# Side-chain swaps in a minibinder for a bacterial pseudouridine synthase

The starting design was a three-helix minibinder of 64 residues, modelled against a loop-rich surface of a bacterial pseudouridine synthase. Every structure and outcome described here was predicted, and none was measured.

Target sequence: MALSYYIVYKPFGVLSQFSGEGNTLGMLSDFPSDVYPVGRLDKDSEGLLLLTNDTRLNHLLLDPNYSHERTYWVQVEGEITDQALKDLESGVEISVNKKIHKTLKAKAERLKDVARLLPERDPPIRFRKNVPDSWIAITLKEGKNRQVRKMTAAVGFPTLRLVRWSLEGLSIKGFGVGDVRLLDGTTLYPTLGISGKGQTSEGIKKPQYQKTKKKKRY

Starting binder sequence: MIDFEEFLKELLEKVQEEKEDGDEDITEAFVKEQGRFMYMMYGDDYKGLSKEEFIQDSLKQIFQ

The predicted pose of the binder on its target:
């Protein structure tokens, strides 16, 4: 069976699935029937989503014991303080499944020039006159349910926009919203810091753009 | 051998126990899709996992 690997810039409002009601991944491209997302992004989150039928890669990336780094770009309400960044880095208490979890050490830093590097969200963030915001990058080695949103709220700067920017060395730099790209597993594995062999994508049909919205029909 | 329908029933129950406010997009349809994929990819032996271990692995993937 041929292994294939795709990277997606998941748009806001798109579900990390193929079936069910609503906007699904099938709107973005024709994918082989045997690929599925590695993990998920919330419906109201955007950014990097990897799809593959390589079960070894899936296990390695999702196993918390392997501590793969994920970097999120986060627009928060307010001008984030140095103390809040320090707290994010040292660990904050969040509720996960009705239990308190103290987050692991993280990296957190302010971002500048985000508009040059990241597409505008569609739909746009609601304009809030006289309400400041700021952008930060948070790098985590864990992925508890809605963790970034809980962390920024806990330090007093609720999340307005959340974009998964990178997974290890793999990023969505240069992507447009909804872009889908075929990856070569022989390049992907070292990019992710994973030993062993990925499979070449030579001979795999490149993805085709799909319409992102369905028109009404009679 | 773990029965597929029993696996899905238990997975759905566990997901409902762990869902929080804000998890509205973790729907029954999503859970069934993820569960079917996990079941099909792991085959009959679940790569050496017990039923309970397989369910926990599936939960981690769903709530990732």
């Amino acid at each position: 069976m041929a292994l294939s690997y795709y990277i997606v810039y998941k748009p806001f409002g798109v579900l990390s699935q193929f079936s069910g009601e609503g906007n699904t991944l099938g709107m973005l491209s024709d994918f082989p029937s045997d690929v599925y997302p590695v993990g998920r992004l919330d419906k109201d989150s955007e950014g990097l989503l990897l799809l593959t039928n390589d079960t070894r890669l899936n296990h390695l990336l999702l196993d918390p014991n392997y501590s793969h780094e994920r970097t999120y770009w986060v627009q928060v309400e307010g001008e984030i303080t140095d103390q809040a960044l320090k707290d994010l880095e040292s660990g904050v208490e969040i509720s996960v499944n009705k239990k308190i979890h103290k987050t692991l050490k993280a990296k957190a830093e302010r971002l500048k020039d985000v508009a040059r590097l990241l597409p505008e969200r569609d739909p746009p963030i609601r304009f809030r006159k006289n309400v400041p915001d700021s952008w930060i990058a948070i790098t985590l080695k864990e992925g508890k349910n809605r963790q970034v949103r809980k962390m920024t709220a806990a330090v007093g700067f609720p999340t307005l926009r959340l974009v998964r920017w990178s997974l290890e060395g793999l990023s969505i730099k240069g992507f447009g919203v909804g872009d889908v790209r075929l990856l070569d597993g022989t390049t992907l594995y070292p990019t992710l810091g994973i030993s062993g062999k990925g499979q070449t994508s030579e001979g795999i049909k490149k993805p085709q753009y799909q319409k992102t919205k369905k028109k009404k029909r009679y | 051998m773990i029965d597929f329908e029993e696996f899905l029933k238990e997975l759905l129950e566990k997901v409902q126990e762990e869902k929080e406010d804000g998890d509205e997009d973790i729907t029954e349809a999503f859970v069934k899709e993820q569960g079917r994929f996990m079941y099909m990819m792991y085959g009959d032996d679940y790569k050496g996992l017990s039923k309970e271990e397989f369910i926990q692995d599936s939960l981690k993937q769903i709530f990732q």

The loop after the binder's first helix supplied polar contacts: E20 formed a salt bridge with target K150, D25 formed another with target R40, and D23 hydrogen-bonded to target N145. The second helix ran from target Q17 and F18, past Y36, to T55 and H59. The third touched target L62 and N145. Each trial altered the best design so far, called the incumbent.

## Trial 1: E33F and Q61K

Binder E33 lay against target Q17 and F18 and hydrogen-bonded to S19 and the backbone of F18 and S19, while binder Q61 touched target L62. Predicted affinity with E33F and Q61K was severely compromised, and no reliable pose emerged. Phenylalanine cannot make glutamate's hydrogen bonds, a plausible cause, although Q61K may have contributed.

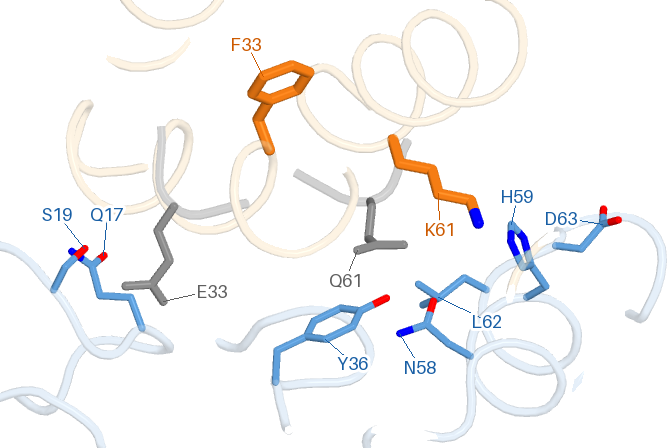
E33F and Q61K laid onto the earlier pose near target Q17, S19 and L62, with old side chains gray, new ones orange and target residues blue. Dashes in these pictures mark polar contacts in a single prediction; the text follows the consensus of the predictions, so the two can differ.

## Trial 2: D25H

Besides pairing with target R40, binder D25 touched target K43, hydrogen-bonded to its backbone and lay near the like-charged target D42. D25H was predicted to fall far short of the incumbent. The binder could not be placed with confidence, perhaps because a largely neutral ring cannot sustain the salt bridge.

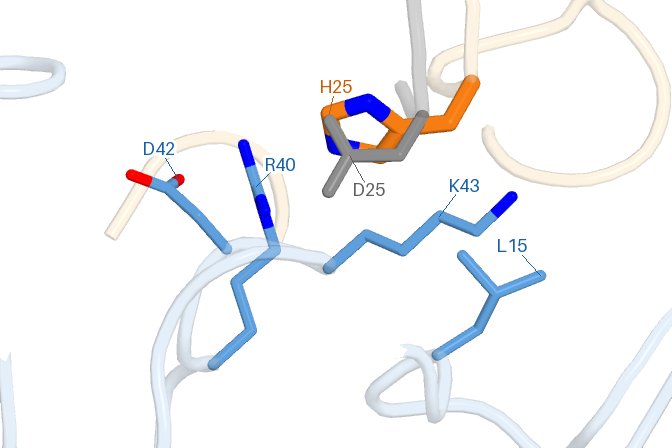
D25H beside target R40, D42 and K43.

## Trial 3: D45H and Y46L

Neither binder D45, at the end of the second helix, nor Y46, in the following loop, had a steady target contact. Modelled together, D45H and Y46L appeared to enhance binding greatly, and both were carried forward. H45 rested against target T55 and R56, hydrogen-bonding to T55 and the R56 backbone, while L46 met target H59. Binder F37 and D44 also gained contacts with target T55. The extended interface probably explains the gain, though neither swap was isolated.

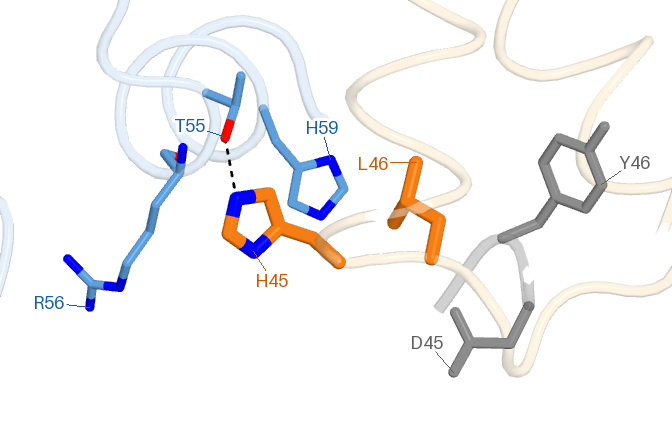
D45H and Y46L near target T55, R56 and H59, with the old binder laid onto the new pose.

## Trial 4: D25Y

Binder D25 still engaged target R40 and K43. Given D25Y, the model expected greatly diminished binding and settled on no dependable pose. Tyrosine removed the charge and added bulk, either of which could have disturbed this polar site.

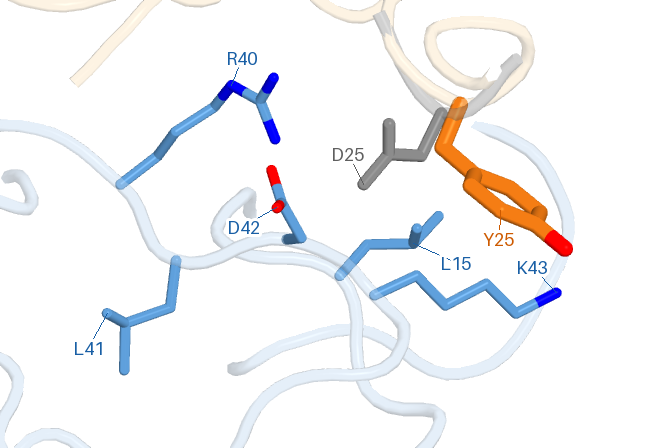
D25Y beside target R40, D42 and K43.

## Trial 5: D23E and I62Q

Binder D23 hydrogen-bonded to target N145, and I62, in the third helix, grazed target R40. Computed affinity with D23E and I62Q fell sharply. E23 kept the bond and also leaned on target N145, while Q62 remained marginal. Binder E20 gained contacts along target V96 to K98, but L46 lost target H59 and F63 lost a backbone hydrogen bond to target N145. Either the longer acid or the loss of a hydrophobic side chain may have upset the fit.

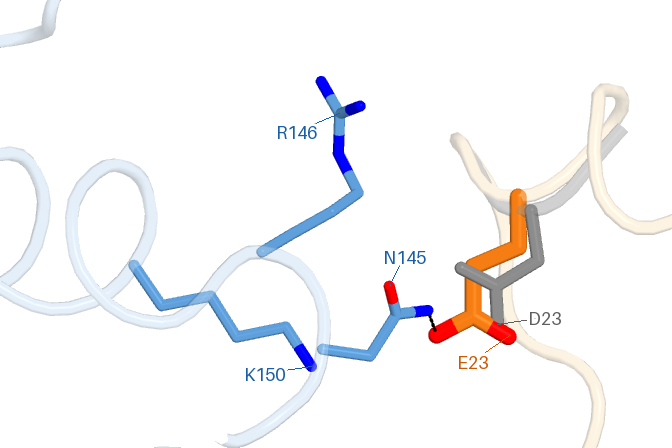
D23E beside target N145, R146 and K150.

## Trial 6: D23R

D23R reversed the charge of the binder residue bonded to target N145. It was predicted to underperform the incumbent by a wide margin. R23 touched target N145 without that bond and approached the positive target R40. The pose shifted, breaking the salt bridge to target K150 and the backbone bond from binder G22 to target R146. Added length and charge repulsion were likely causes.

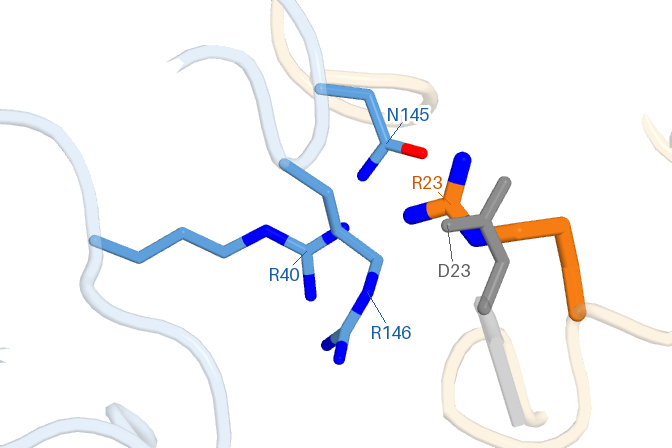
D23R beside target R40, N145 and R146.

## Trial 7: D25N

D25N replaced the binder carboxylate facing target R40 and K43 with an amide. As modelled, it appeared to impair binding severely, leaving no credible pose. Because asparagine is about the size of aspartate, this suggested that lost charge was enough to explain the failures here.

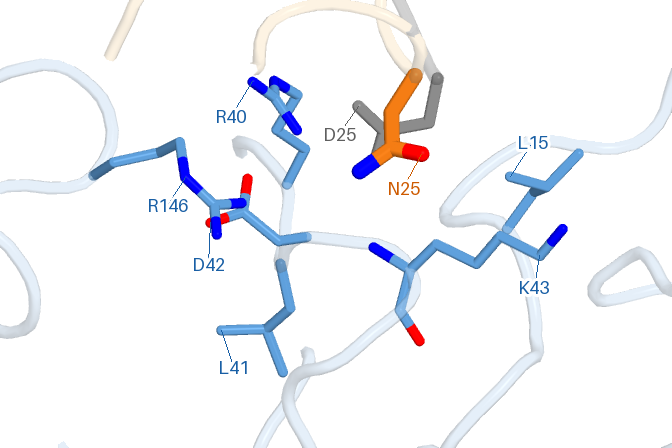
D25N among target R40, D42, K43 and R146.

## Trial 8: D23E and F63T

Binder D23 and F63 both engaged target N145, the latter through packing and a backbone hydrogen bond. With D23E and F63T, much weaker binding was expected. E23 retained target N145 and formed a salt bridge with target R40, while binder D25 lost its own. T63 scarcely reached target N145. Competition between the acids and the loss of aromatic packing were both possible explanations.

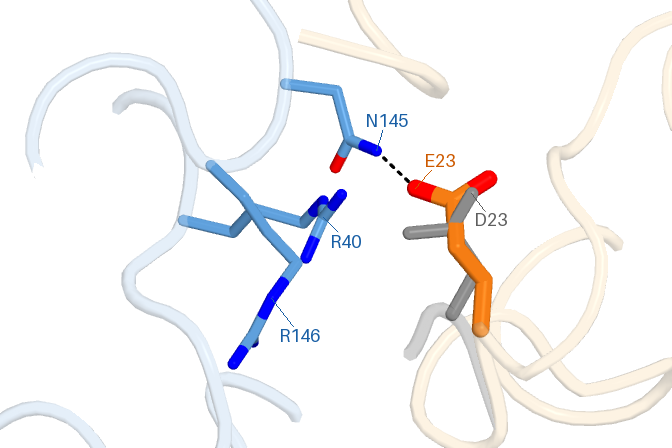
D23E beside target R40, N145 and R146.

## Trial 9: F37Y

Binder F37, in the second helix, lay against target Y36, T55 and N58. Predicted affinity for F37Y was essentially unaltered, and the incumbent stood. Y37 kept only target Y36, suggesting that the other two contacts contributed little.

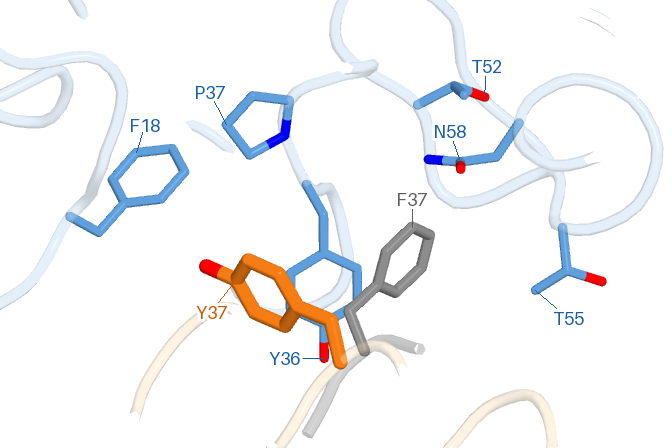
F37Y among target Y36, T55 and N58.

## Trial 10: F37L

F37L removed the same binder ring from target Y36, T55 and N58. The variant roughly matched the incumbent in the prediction and was not adopted. Leucine still touched target Y36, so an aromatic side chain seemed unnecessary.

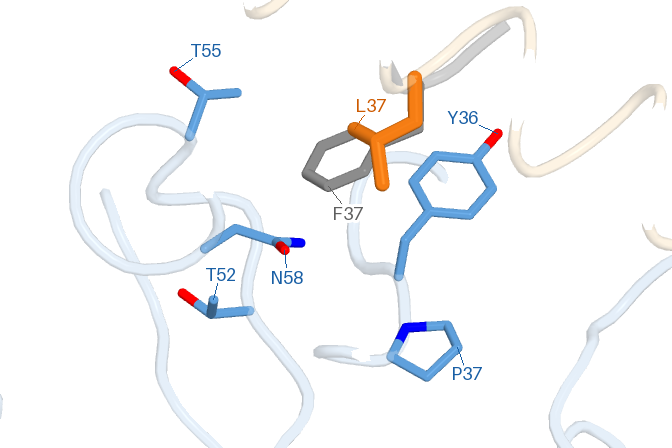
F37L among target Y36, T55 and N58.

## Trial 11: D3E and F7E

Binder D3, near the amino terminus, and F7, in the first helix, made no lasting target contact. When modelled, D3E with F7E appeared to weaken binding drastically, and no trustworthy pose remained. Interface contacts did not explain this, although a charge replacing F7 may have destabilized the binder's own hydrophobic packing.

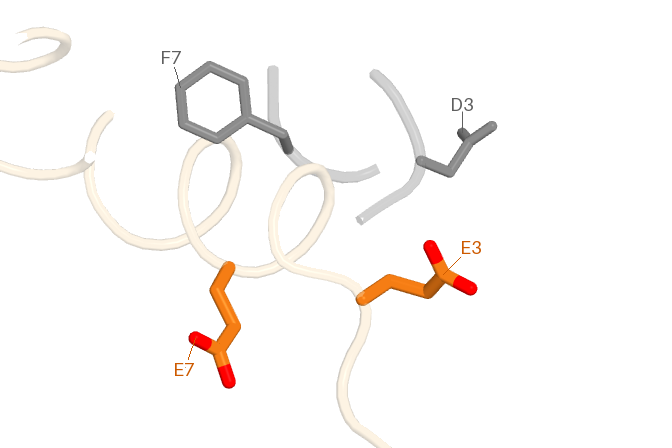
D3E and F7E laid onto the earlier pose, with no target residue close enough to draw.

## Trial 12: G43L

Binder G43, late in the second helix, had no steady partner on the target. Given G43L, the model expected improved binding, and the swap was kept. L43 likewise lacked a partner, but binder F37 gained target T52 and N53, and D44 settled against target T55. Leucine favors helices more than glycine does and may have steadied this segment.

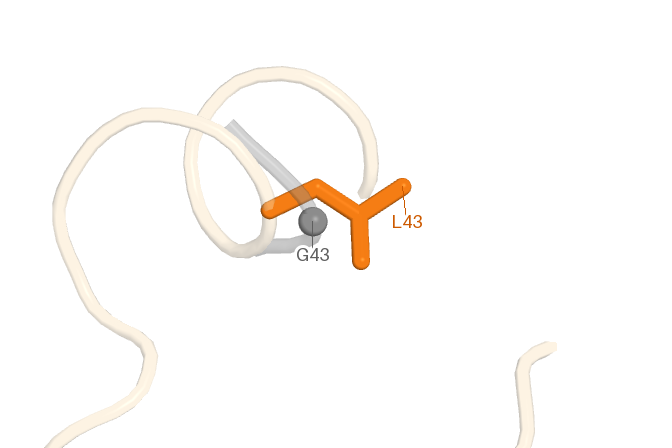
G43L, with no target residue close enough to draw.

## Trial 13: L46M and F63L

Binder L46 now only brushed target H59, while F63 rested on target N145. Predicted affinity with L46M and F63L was compromised. M46 made fuller contact with target H59, but L63 hardly reached target N145, and binder G22 lost its bond to target R146. These losses may have outweighed the gain.

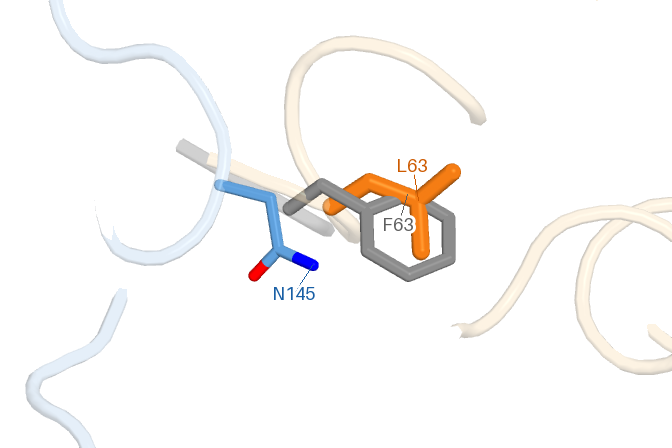
F63L beside target N145.

## Trial 14: D25L and E33D

Binder D25 held target R40 and K43, and E33 engaged target Q17 to S19 and Y36. D25L with E33D was computed to rank far below the incumbent, without a convincing pose. Losing the charge at position 25 could have sufficed, so the cost of shortening E33 remained unknown.

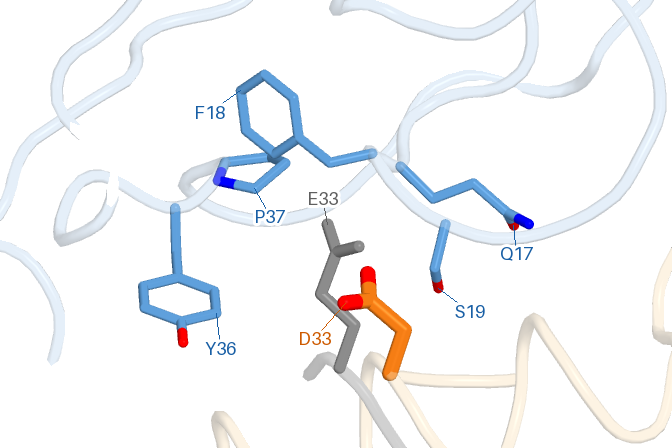
E33D beside target Q17, F18, S19 and Y36.

## Trial 15: F37Q

Binder F37 by now touched target Y36, T52, N53, T55 and N58. In the model, F37Q appeared to leave binding about the same, and it was not retained. Q37 kept only target Y36, again implying that the ring's wider contacts were dispensable.

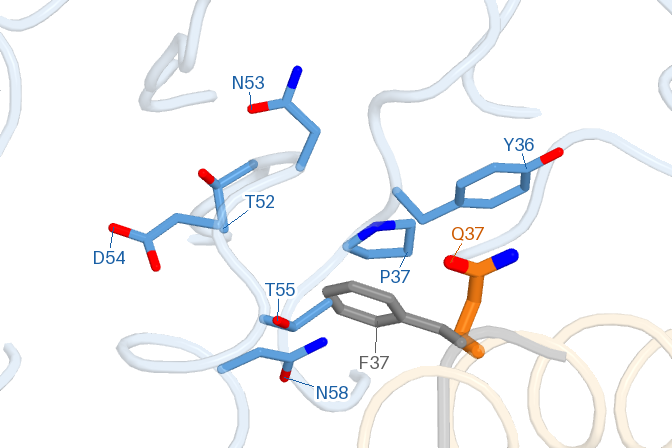
F37Q among target Y36, T52, N53, T55 and N58.

## Trial 16: D57L

Binder D57, in the third helix, had no consistent target contact. With D57L, stronger binding was expected, and the variant became the incumbent. L57 packed against target L62, as did binder M38 and K60, and K60 also hydrogen-bonded to that residue's backbone. Exchanging a charge for a nonpolar side chain probably helped bury the target leucine.

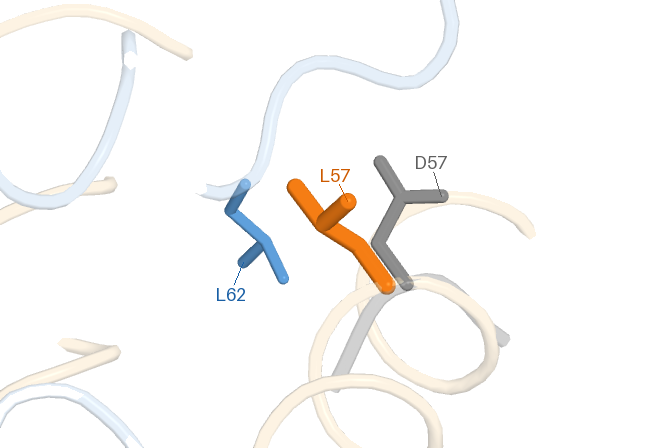
D57L beside target L62.

## Trial 17: D21E and F37Y

Binder loop residue D21 grazed target R146, and F37 retained its broad patch around target Y36. D21E with F37Y was predicted to underperform the incumbent. E21 stayed peripheral, while Y37 touched target Y36 and N58 and hydrogen-bonded to the target T52 backbone. Elsewhere, binder F30, Q34 and Q61 lost contacts with target S16, P37 and N58, respectively. The earlier neutrality of F37Y cast suspicion on D21E, although the incumbent had since changed.

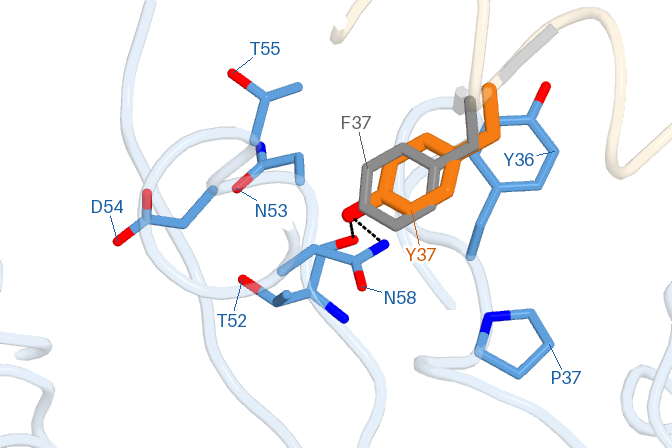
F37Y among target Y36, T52 and N58.

## The resulting design

The best design was that of trial 16, which carried G43L, D45H, Y46L and D57L. It had a confidently modelled interface and was predicted to bind far better than the start.

Final binder sequence: MIDFEEFLKELLEKVQEEKEDGDEDITEAFVKEQGRFMYMMYLDHLKGLSKEEFIQLSLKQIFQ

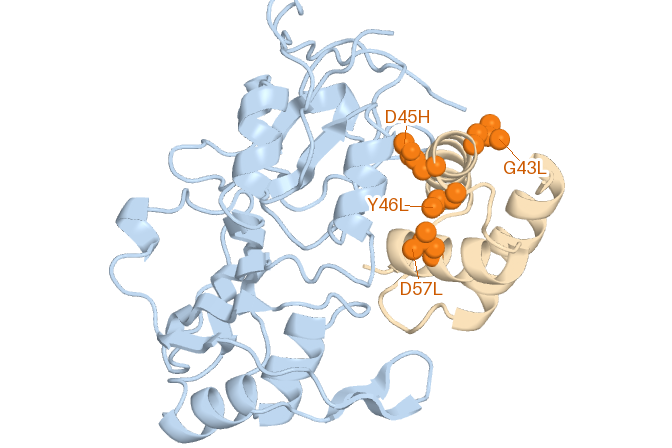
The final complex, with the target pale blue, the binder pale orange and side chains that differ from the start as orange spheres.

The predictions favored a binder with short acids in the loop after its first helix: D25 paired with target R40, and D23 bonded to target N145. They also supported keeping E33 against target Q17 to S19 and the aromatic F63 against target N145, although that evidence came only from paired swaps. Gains came with a hydrogen-bonding H45 and nonpolar L46 together near target T55, R56 and H59, a helix-favoring leucine at binder position 43, and a hydrophobic L57 against target L62.

Binder position 37 tolerated aromatic, aliphatic and amide side chains, all of which reached target Y36. The predictions argued against removing the charge of binder D25 or placing arginine at position 23 and, less certainly, against lengthening D21 or D23 or making F7 or I62 polar.